Side-chain choices in a minibinder against a bacterial GIY-YIG nuclease

The site on this bacterial GIY-YIG nuclease posed a problem of mixed chemistry. Its helices presented aliphatic and aromatic side chains right beside arginine, lysine and acidic residues, and the chain ended in a short glycine-proline tail. A binder had to cover nonpolar surface without leaving the neighboring charges and backbone groups cut off from water or a suitable partner.

The target sequence: MGTRCYYVYILASKIGGTLYIGVTNDLIRRVAKHKLQLVESFTKEYGVVKLVYFEQFDDPENAIKREKRLKKWKRDWKIALIEKDNPDWNDPYSEIAGPP

The starting design, a helical minibinder of 81 residues: MTEADVLRELRRIAREARNAEELLEAFIRLLRAIQADGRRTGDRRREKRLFRLLMREADPIFGRMSRAHARAVARARGEPQ

Modelled complex:
Amino acid sequence: MGTRCYYVYILASKIGGTLYIGVTNDLIRRVAKHKLQLVESFTKEYGVVKLVYFEQFDDPENAIKREKRLKKWKRDWKIALIEKDNPDWNDPYSEIAGPP
Amino acid sequence: MTEADVLRELRRIAREARNAEELLEAFIRLLRAIQADGRRTGDRRREKRLFRLLMREADPIFGRMSRAHARAVARARGEPQ
């Protein structure tokens, strides 16, 4: 088991908005890049994309398989996954990117 | 605003940010300053050039901060480095 971690994550444009699914070996960096890229396109009123779900894996093949499965899921199934442990669609980015 | 100005600010941000949250907030402030300068001068070509510079140079800075965060978390948990 290596020291590298892999994540499958879901970004939302807003509560109940468009869902984007991805996989990365650097969740903090990837989400920051997404948030920064979208600021160019938005006014202050529309803010930035939200991280609403993530899952950690030790094995990149399992993370990739999970990401592919989630992309095929019906929207209602993705929402149920998010809301199981995050019913308010909170964005934990400040917690995972802040002081350890 | 010049490329040298942007690079100087990026170096300052990299020195001063204590975590990736502060880093993102500082980069957003710099992006907004580039946008405001572009609106003031009307120079959209320079604005886009400066934004591309910010995005290119910010990526390795986020990478270093992310690795530093991972090391700090491991140390707090007593894990070998």

All structures and binding outcomes described here were computed, and none was measured in an experiment. Each mutant was made from the best design so far, called the template, and compared with it. Mutations always refer to the binder.

1. Leu24Glu + Phe27Tyr scored far below the starting template. In the binder's second helix, Leu24 had rested against target Ala32, Lys35, Leu36 and Tyr93, while Phe27 met target Leu36. The mutant could not be placed reliably on the target. Putting a carboxylate into this largely nonpolar patch was a plausible cause, although its effect could not be separated from that of the new tyrosine hydroxyl.

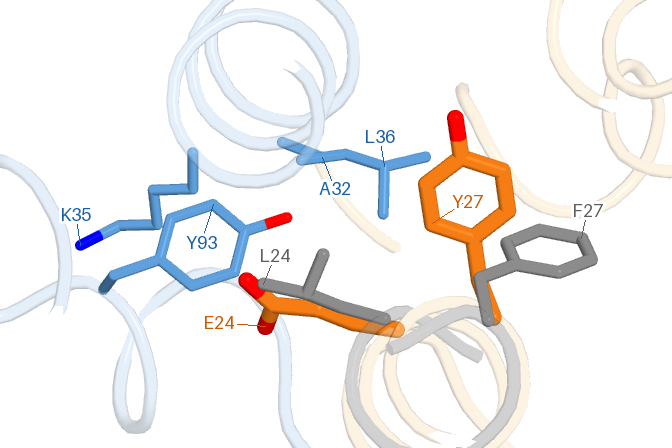
Leu24Glu + Phe27Tyr laid onto the template's pose near target Ala32, Lys35, Leu36 and Tyr93, with old side chains gray, new ones orange and target residues blue. The close-ups each come from a single predicted structure, whose polar contacts are dashed; the discussion ignores those that don't recur across predictions.

2. Leu54Ser + Asp59Glu, both in the third helix, scored below the template. Binder Asp59 had formed a salt bridge with target Arg29, whereas Leu54 had no consistent partner on the target. No dependable pose emerged. The longer glutamate may have misplaced the charge, or serine may have destabilized the binder's own helix.

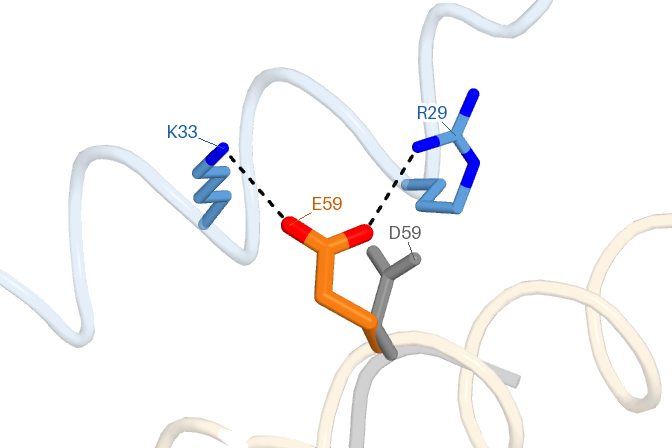
Asp59Glu beside target Arg29 and Lys33.

3. With Ala20Leu, the design scored below the template. Binder Ala20, at the start of the second helix, had touched target Ala97 and shared a backbone hydrogen bond with it. The mutant's position on the target was uncertain, but such a close approach of two backbones probably left too little room for leucine.

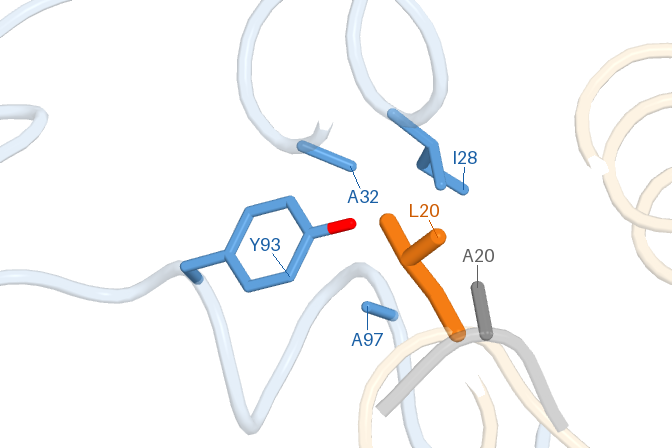
Ala20Leu superimposed on the template's pose, with target Ile28, Ala32, Tyr93 and Ala97.

4. Glu21Gln scored above the template and replaced it. Both side chains lay against target Ser94 and Ala97, and the backbone hydrogen bond to Ala97 persisted. Elsewhere, binder Arg32 lost contact with target Val39. These contacts did not explain the gain. One possibility was that a neutral amide cost less to shield from water than a carboxylate with no salt bridge to the target.

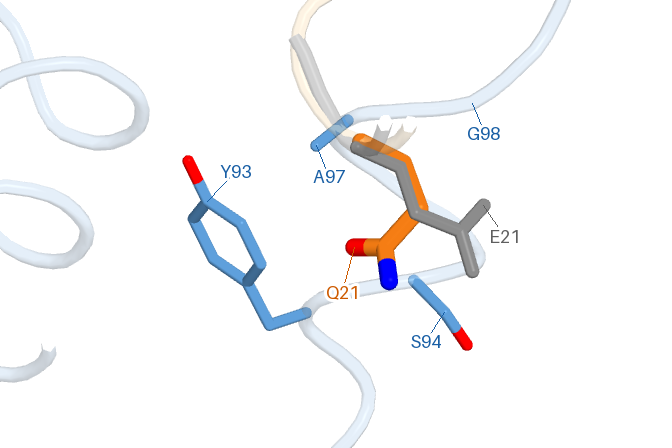
Glu21Gln next to target Tyr93, Ser94, Ala97 and Gly98.

5. The Ser66Tyr mutant scored far below the template, which now carried Gln21. Binder Ser66, in the third helix, had hydrogen-bonded to Asp26 in a target loop, and the mutant gave no trustworthy complex. Tyrosine also carries a hydroxyl, but at the far end of a large ring, so it likely spoiled that short-range bond and crowded the surface.

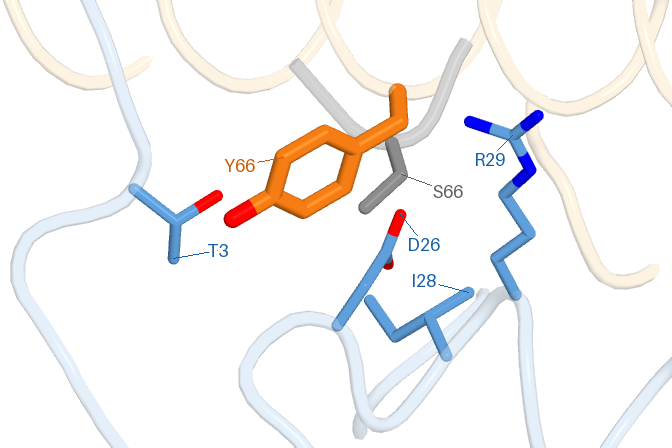
Ser66Tyr with target Thr3, Asp26, Ile28 and Arg29.

6. Phe51Val + Ser66Ala scored far below the template. Binder Phe51 had leaned on target Glu40, and Ser66 had supplied the hydrogen bond to target Asp26. The new contacts could not be assigned reliably. Alanine's side chain cannot make that bond, which suggested a role for the serine hydroxyl, though shrinking residue 51 could also have contributed.

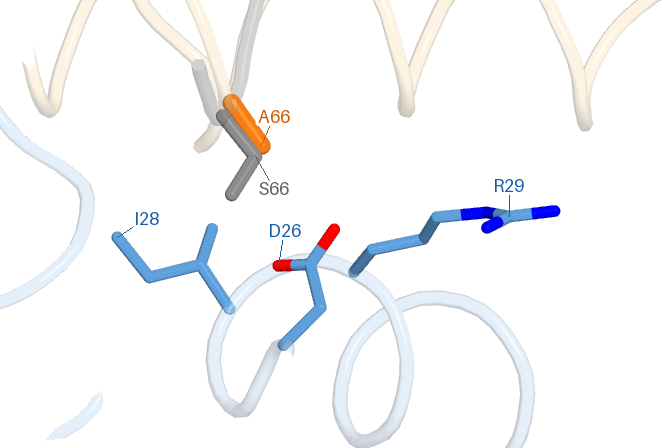
Ser66Ala near target Asp26, Ile28 and Arg29.

7. Ala20Pro scored above the template and was carried forward with Gln21. Proline gave up the backbone hydrogen bond to target Ala97 but still touched that residue and also reached target Ile28. Binder His69 and Val73 gained contacts with target Ala97 and Pro100, respectively, while binder Met55 parted from target Gln37 and binder Phe62 from target Leu36. A compact ring, well suited to the first turn of a helix, probably filled this nonpolar space better than alanine.

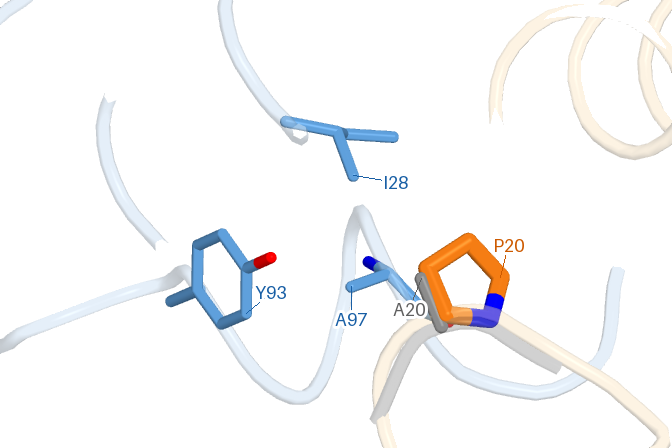
Ala20Pro among target Ile28, Tyr93 and Ala97.

8. Leu24Trp scored far below the new template. Tryptophan met the same target residues as leucine: Ala32, Lys35, Leu36 and Tyr93. Nearby, binder Ile28 picked up target Leu36 and Tyr46, and binder Leu31 lost target Glu40. The contacts alone did not account for so large a drop, but the bulky indole may have strained the fit between the helices.

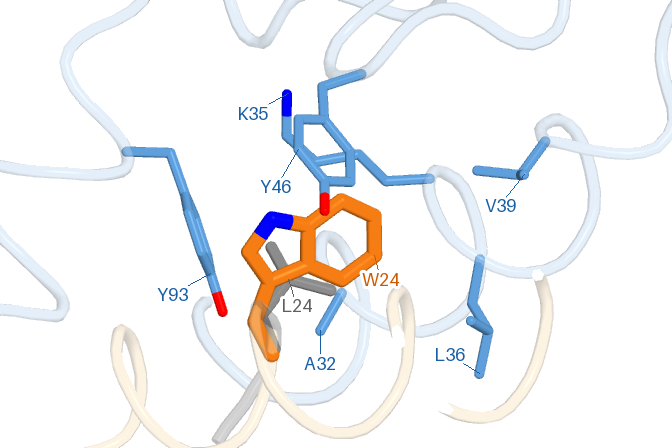
Leu24Trp with target Ala32, Lys35, Leu36, Val39, Tyr46 and Tyr93.

9. Pro20Val scored about level with the template, so proline stayed. Valine kept the contact with target Ile28 and traded proline's nonpolar contact with target Ala97 for the backbone hydrogen bond. Other contacts shifted both ways, including a new salt bridge from binder Asp59 to target Lys33. Reaching Ile28 with a compact side chain seemed to matter more than the ring itself.

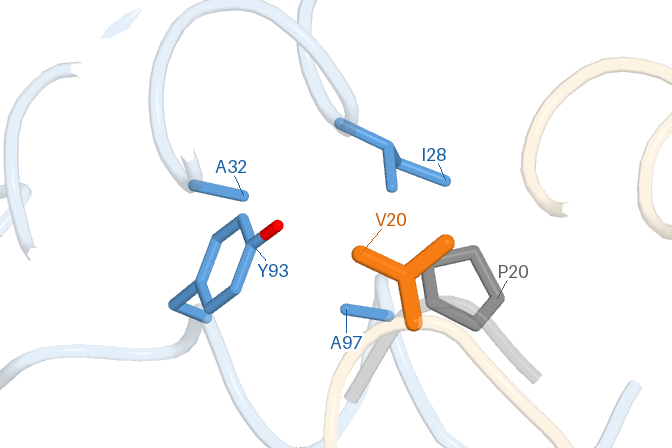
Pro20Val beside target Ile28, Ala32, Tyr93 and Ala97.

10. Phe51Arg made little difference to the score and was not kept. Arginine lay along target Glu40, as phenylalanine had, and added a salt bridge to it. Binder Met55 also gained contacts with target Gln37 and Glu40. Surface ion pairs often return little more than the cost of removing water from their charges, which may have been the case here.

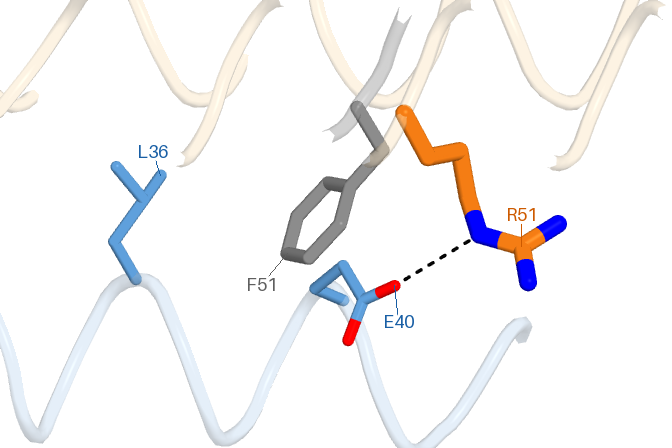
Phe51Arg with target Leu36 and Glu40.

11. Gly63Tyr scored on a par with the template, which was retained. In the third helix, glycine had only grazed target Asp26 and Arg29, while tyrosine settled against Arg29. There was apparently room for a ring here, but the added contact brought no clear gain in predicted binding.

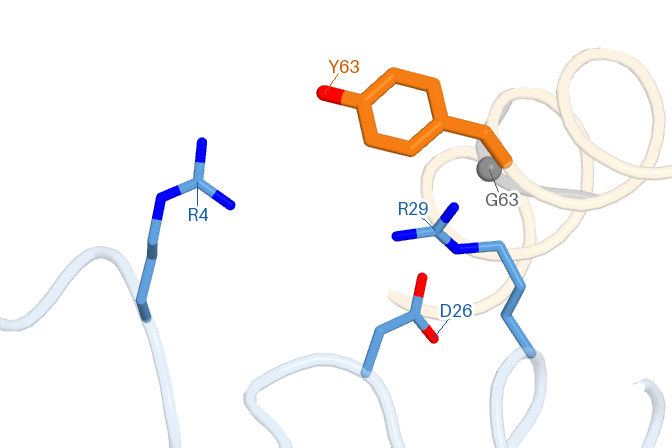
Gly63Tyr near target Arg4, Asp26 and Arg29.

12. Together, Phe62Tyr + His69Asn scored far below the template. Tyrosine preserved phenylalanine's contacts with target Arg29 and Ala32. Binder His69 had hydrogen-bonded to the backbone of target Ile96 and touched Ala97 and Pro100, whereas the shorter asparagine merely brushed target Ile28. Binder Val73 also left target Pro100 for Tyr7 and Ile28. Losing hold of the target's C-terminal segment was a likely cause, though neither mutation was tested alone.

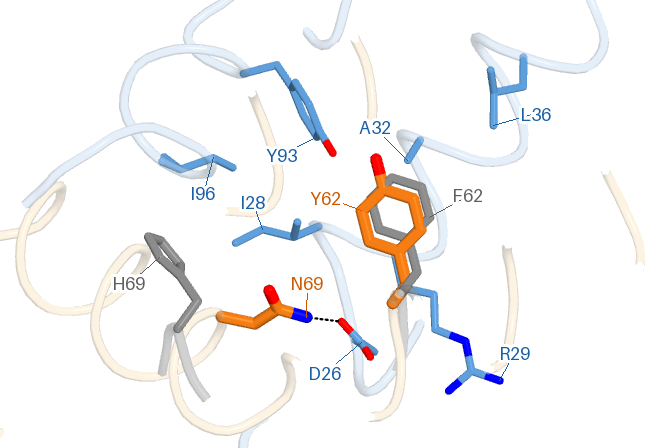
Phe62Tyr + His69Asn with target residues including Ile28, Arg29, Ala32 and Ile96.

13. Ala72Phe scored below the template. Alanine had scarcely reached target Pro100, and phenylalanine made fuller contact with it. However, binder His69 and Val73 both lost that proline, with Val73 meeting target Tyr7 and Ile28 instead. The large ring appeared to gain its contact at its neighbors' expense.

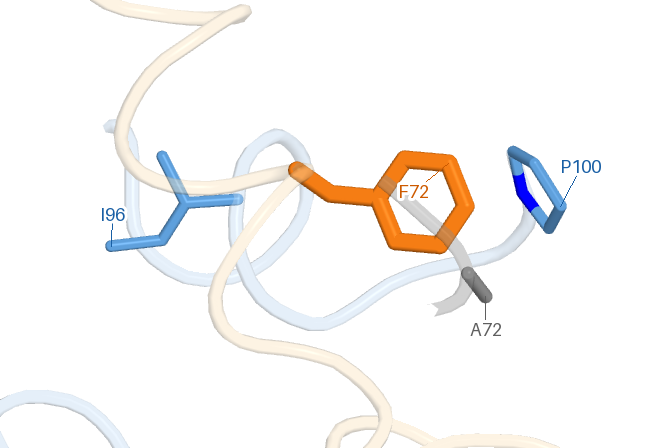
Ala72Phe near target Ile96 and Pro100, with the old binder laid onto the new pose.

14. For Met55Leu, the score was essentially unchanged, and methionine remained. Either side chain rested on target Leu36 from the binder's third helix, with no contacts altered elsewhere. A nonpolar residue of about this size seemed sufficient, whether branched or not.

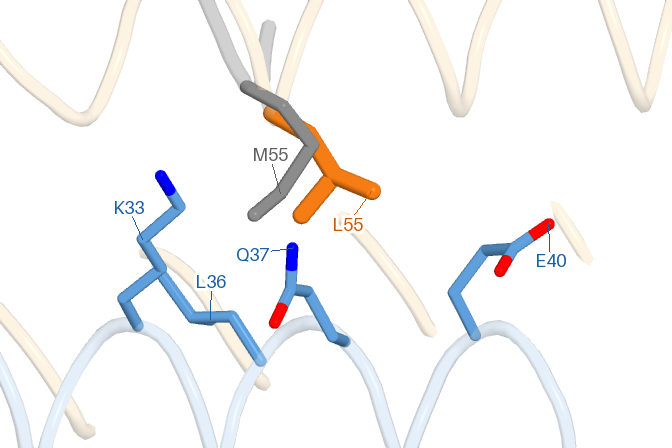
Met55Leu with target Lys33, Leu36, Gln37 and Glu40.

15. Phe62Tyr + Ala72Gly scored below the template. Binder residue 62 still met target Arg29 and Ala32, and residue 72 still only skimmed target Pro100, so the contacts offered no explanation. The tyrosine hydroxyl may have been poorly accommodated, or glycine's flexibility may have loosened the third helix.

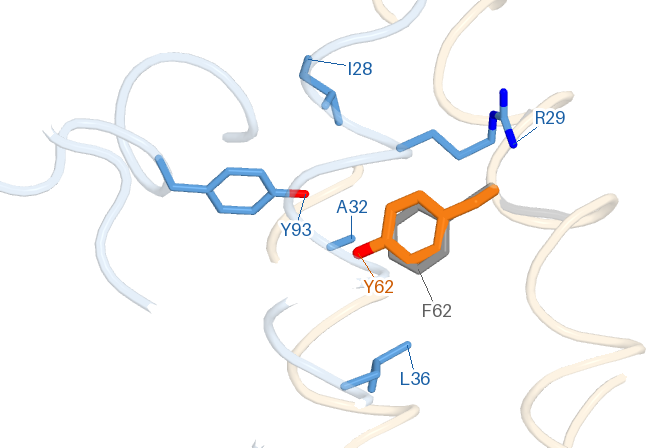
Phe62Tyr among target Ile28, Arg29, Ala32, Leu36 and Tyr93.

16. Leu31His + Phe62Leu scored above the template, and both mutations joined Pro20 and Gln21. Binder Leu31 had touched target Val39 and Glu40; histidine kept Val39 and formed a hydrogen bond to the backbone of target Leu36. Leu62 retained the contacts with target Arg29 and Ala32. Elsewhere, binder Ile28, Met55 and Asp59 gained contacts with target Tyr46, Gln37 and Lys33, respectively, while binder Leu24 lost target Leu36. The new hydrogen bond, an easier fit around the smaller leucine, or both could have produced the improvement.

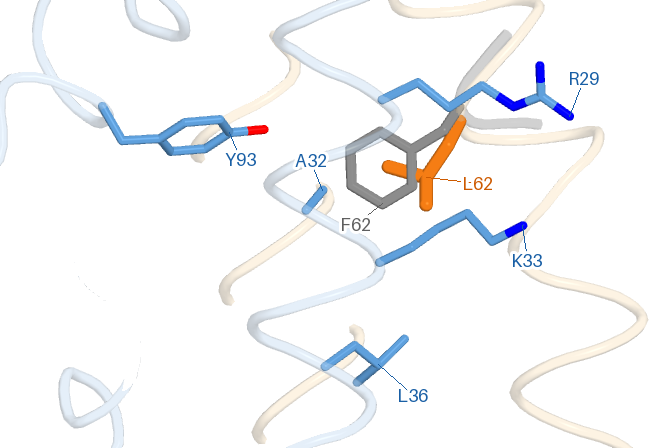
Phe62Leu with target Arg29, Ala32, Lys33, Leu36 and Tyr93.

17. Pro20Trp + Ala76Leu scored far below the updated template. Binder Pro20 had nestled against target Ile28 and Ala97, while Ala76 made only glancing contact with target Pro100. No reliable arrangement was found for the mutant. Crowding by tryptophan would be consistent with the Ala20Leu result, although a cost from Leu76 could not be excluded.

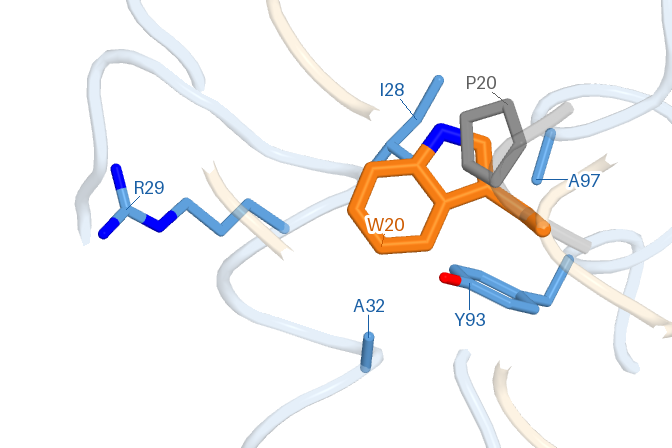
Pro20Trp overlaid on the template's pose, with target Ile28, Arg29, Ala32, Tyr93 and Ala97.

18. Gln35Lys scored about the same as the template and was not adopted. Glutamine, in the binder's second helix, had hydrogen-bonded to the backbone of target Val39. Lysine lost that bond and only just reached target Glu40, without forming a salt bridge. The original bond therefore seemed to contribute little.

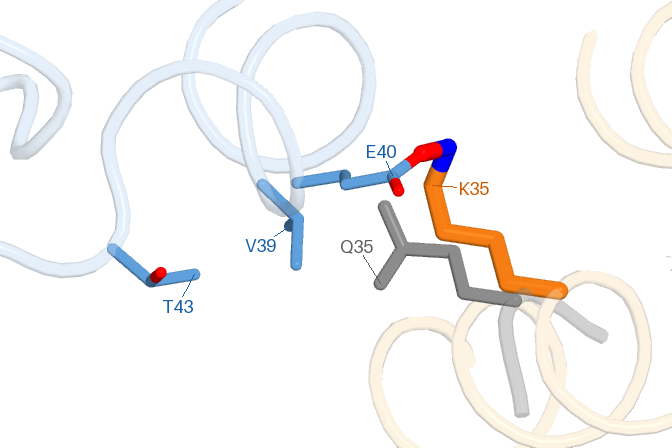
Gln35Lys beside target Val39, Glu40 and Thr43.

19. The Leu24Val mutant scored below the template. Leucine had spanned target Ala32, Lys35, Tyr46 and Tyr93, but valine reached only Ala32, and binder His69 lost target Ile28. Read alongside Leu24Trp, this suggested a narrow size preference, with valine too short to cover the patch and tryptophan too bulky to sit well in it.

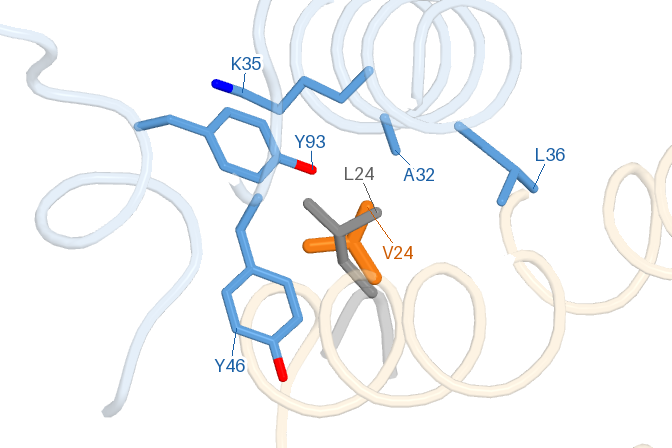
Leu24Val with target Ala32, Lys35, Leu36, Tyr46 and Tyr93.

The best design overall was mutant 16, which carried Ala20Pro + Glu21Gln + Leu31His + Phe62Leu and scored far above the starting design.

Its sequence: MTEADVLRELRRIAREARNPQELLEAFIRLHRAIQADGRRTGDRRREKRLFRLLMREADPILGRMSRAHARAVARARGEPQ

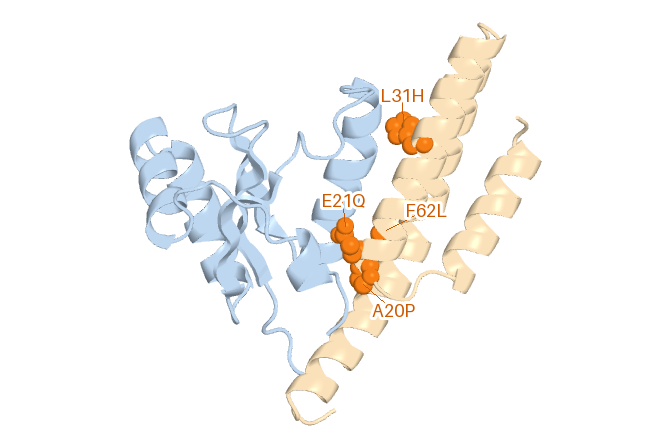
The whole final complex, with the target pale blue, the binder pale orange and the side chains of Pro20, Gln21, His31 and Leu62 as orange spheres.

Overall, the predictions favored closely sized side chains at the start of the binder's second helix. Position 20 did best with compact proline or valine against target Ile28, and position 21 with neutral glutamine in place of glutamate beside target Ser94 and Ala97. Leucine was preferred at position 24, where it covered target Ala32, Lys35, Tyr46 and Tyr93. Farther along, binder Phe27 covered target Leu36, and His31, bonded to the target backbone, was favored in combination with Leu62 against target Arg29 and Ala32.

On the third helix, the favored designs kept polar groups with specific partners: Asp59 with target Arg29 and Lys33, Ser66 with target Asp26, and His69 with the backbone of target Ile96. Of these, only Ser66 was mutated alone, so the case for the others was less certain. Binder positions 35, 51, 55 and 63 tolerated the single mutations tried, and an extra contact or salt bridge there did not raise predicted affinity. The predictions argued against large side chains at 20, 66 and 72, against enlarging or shortening Leu24, and, more tentatively, against a charge at 24 or tyrosine at 62.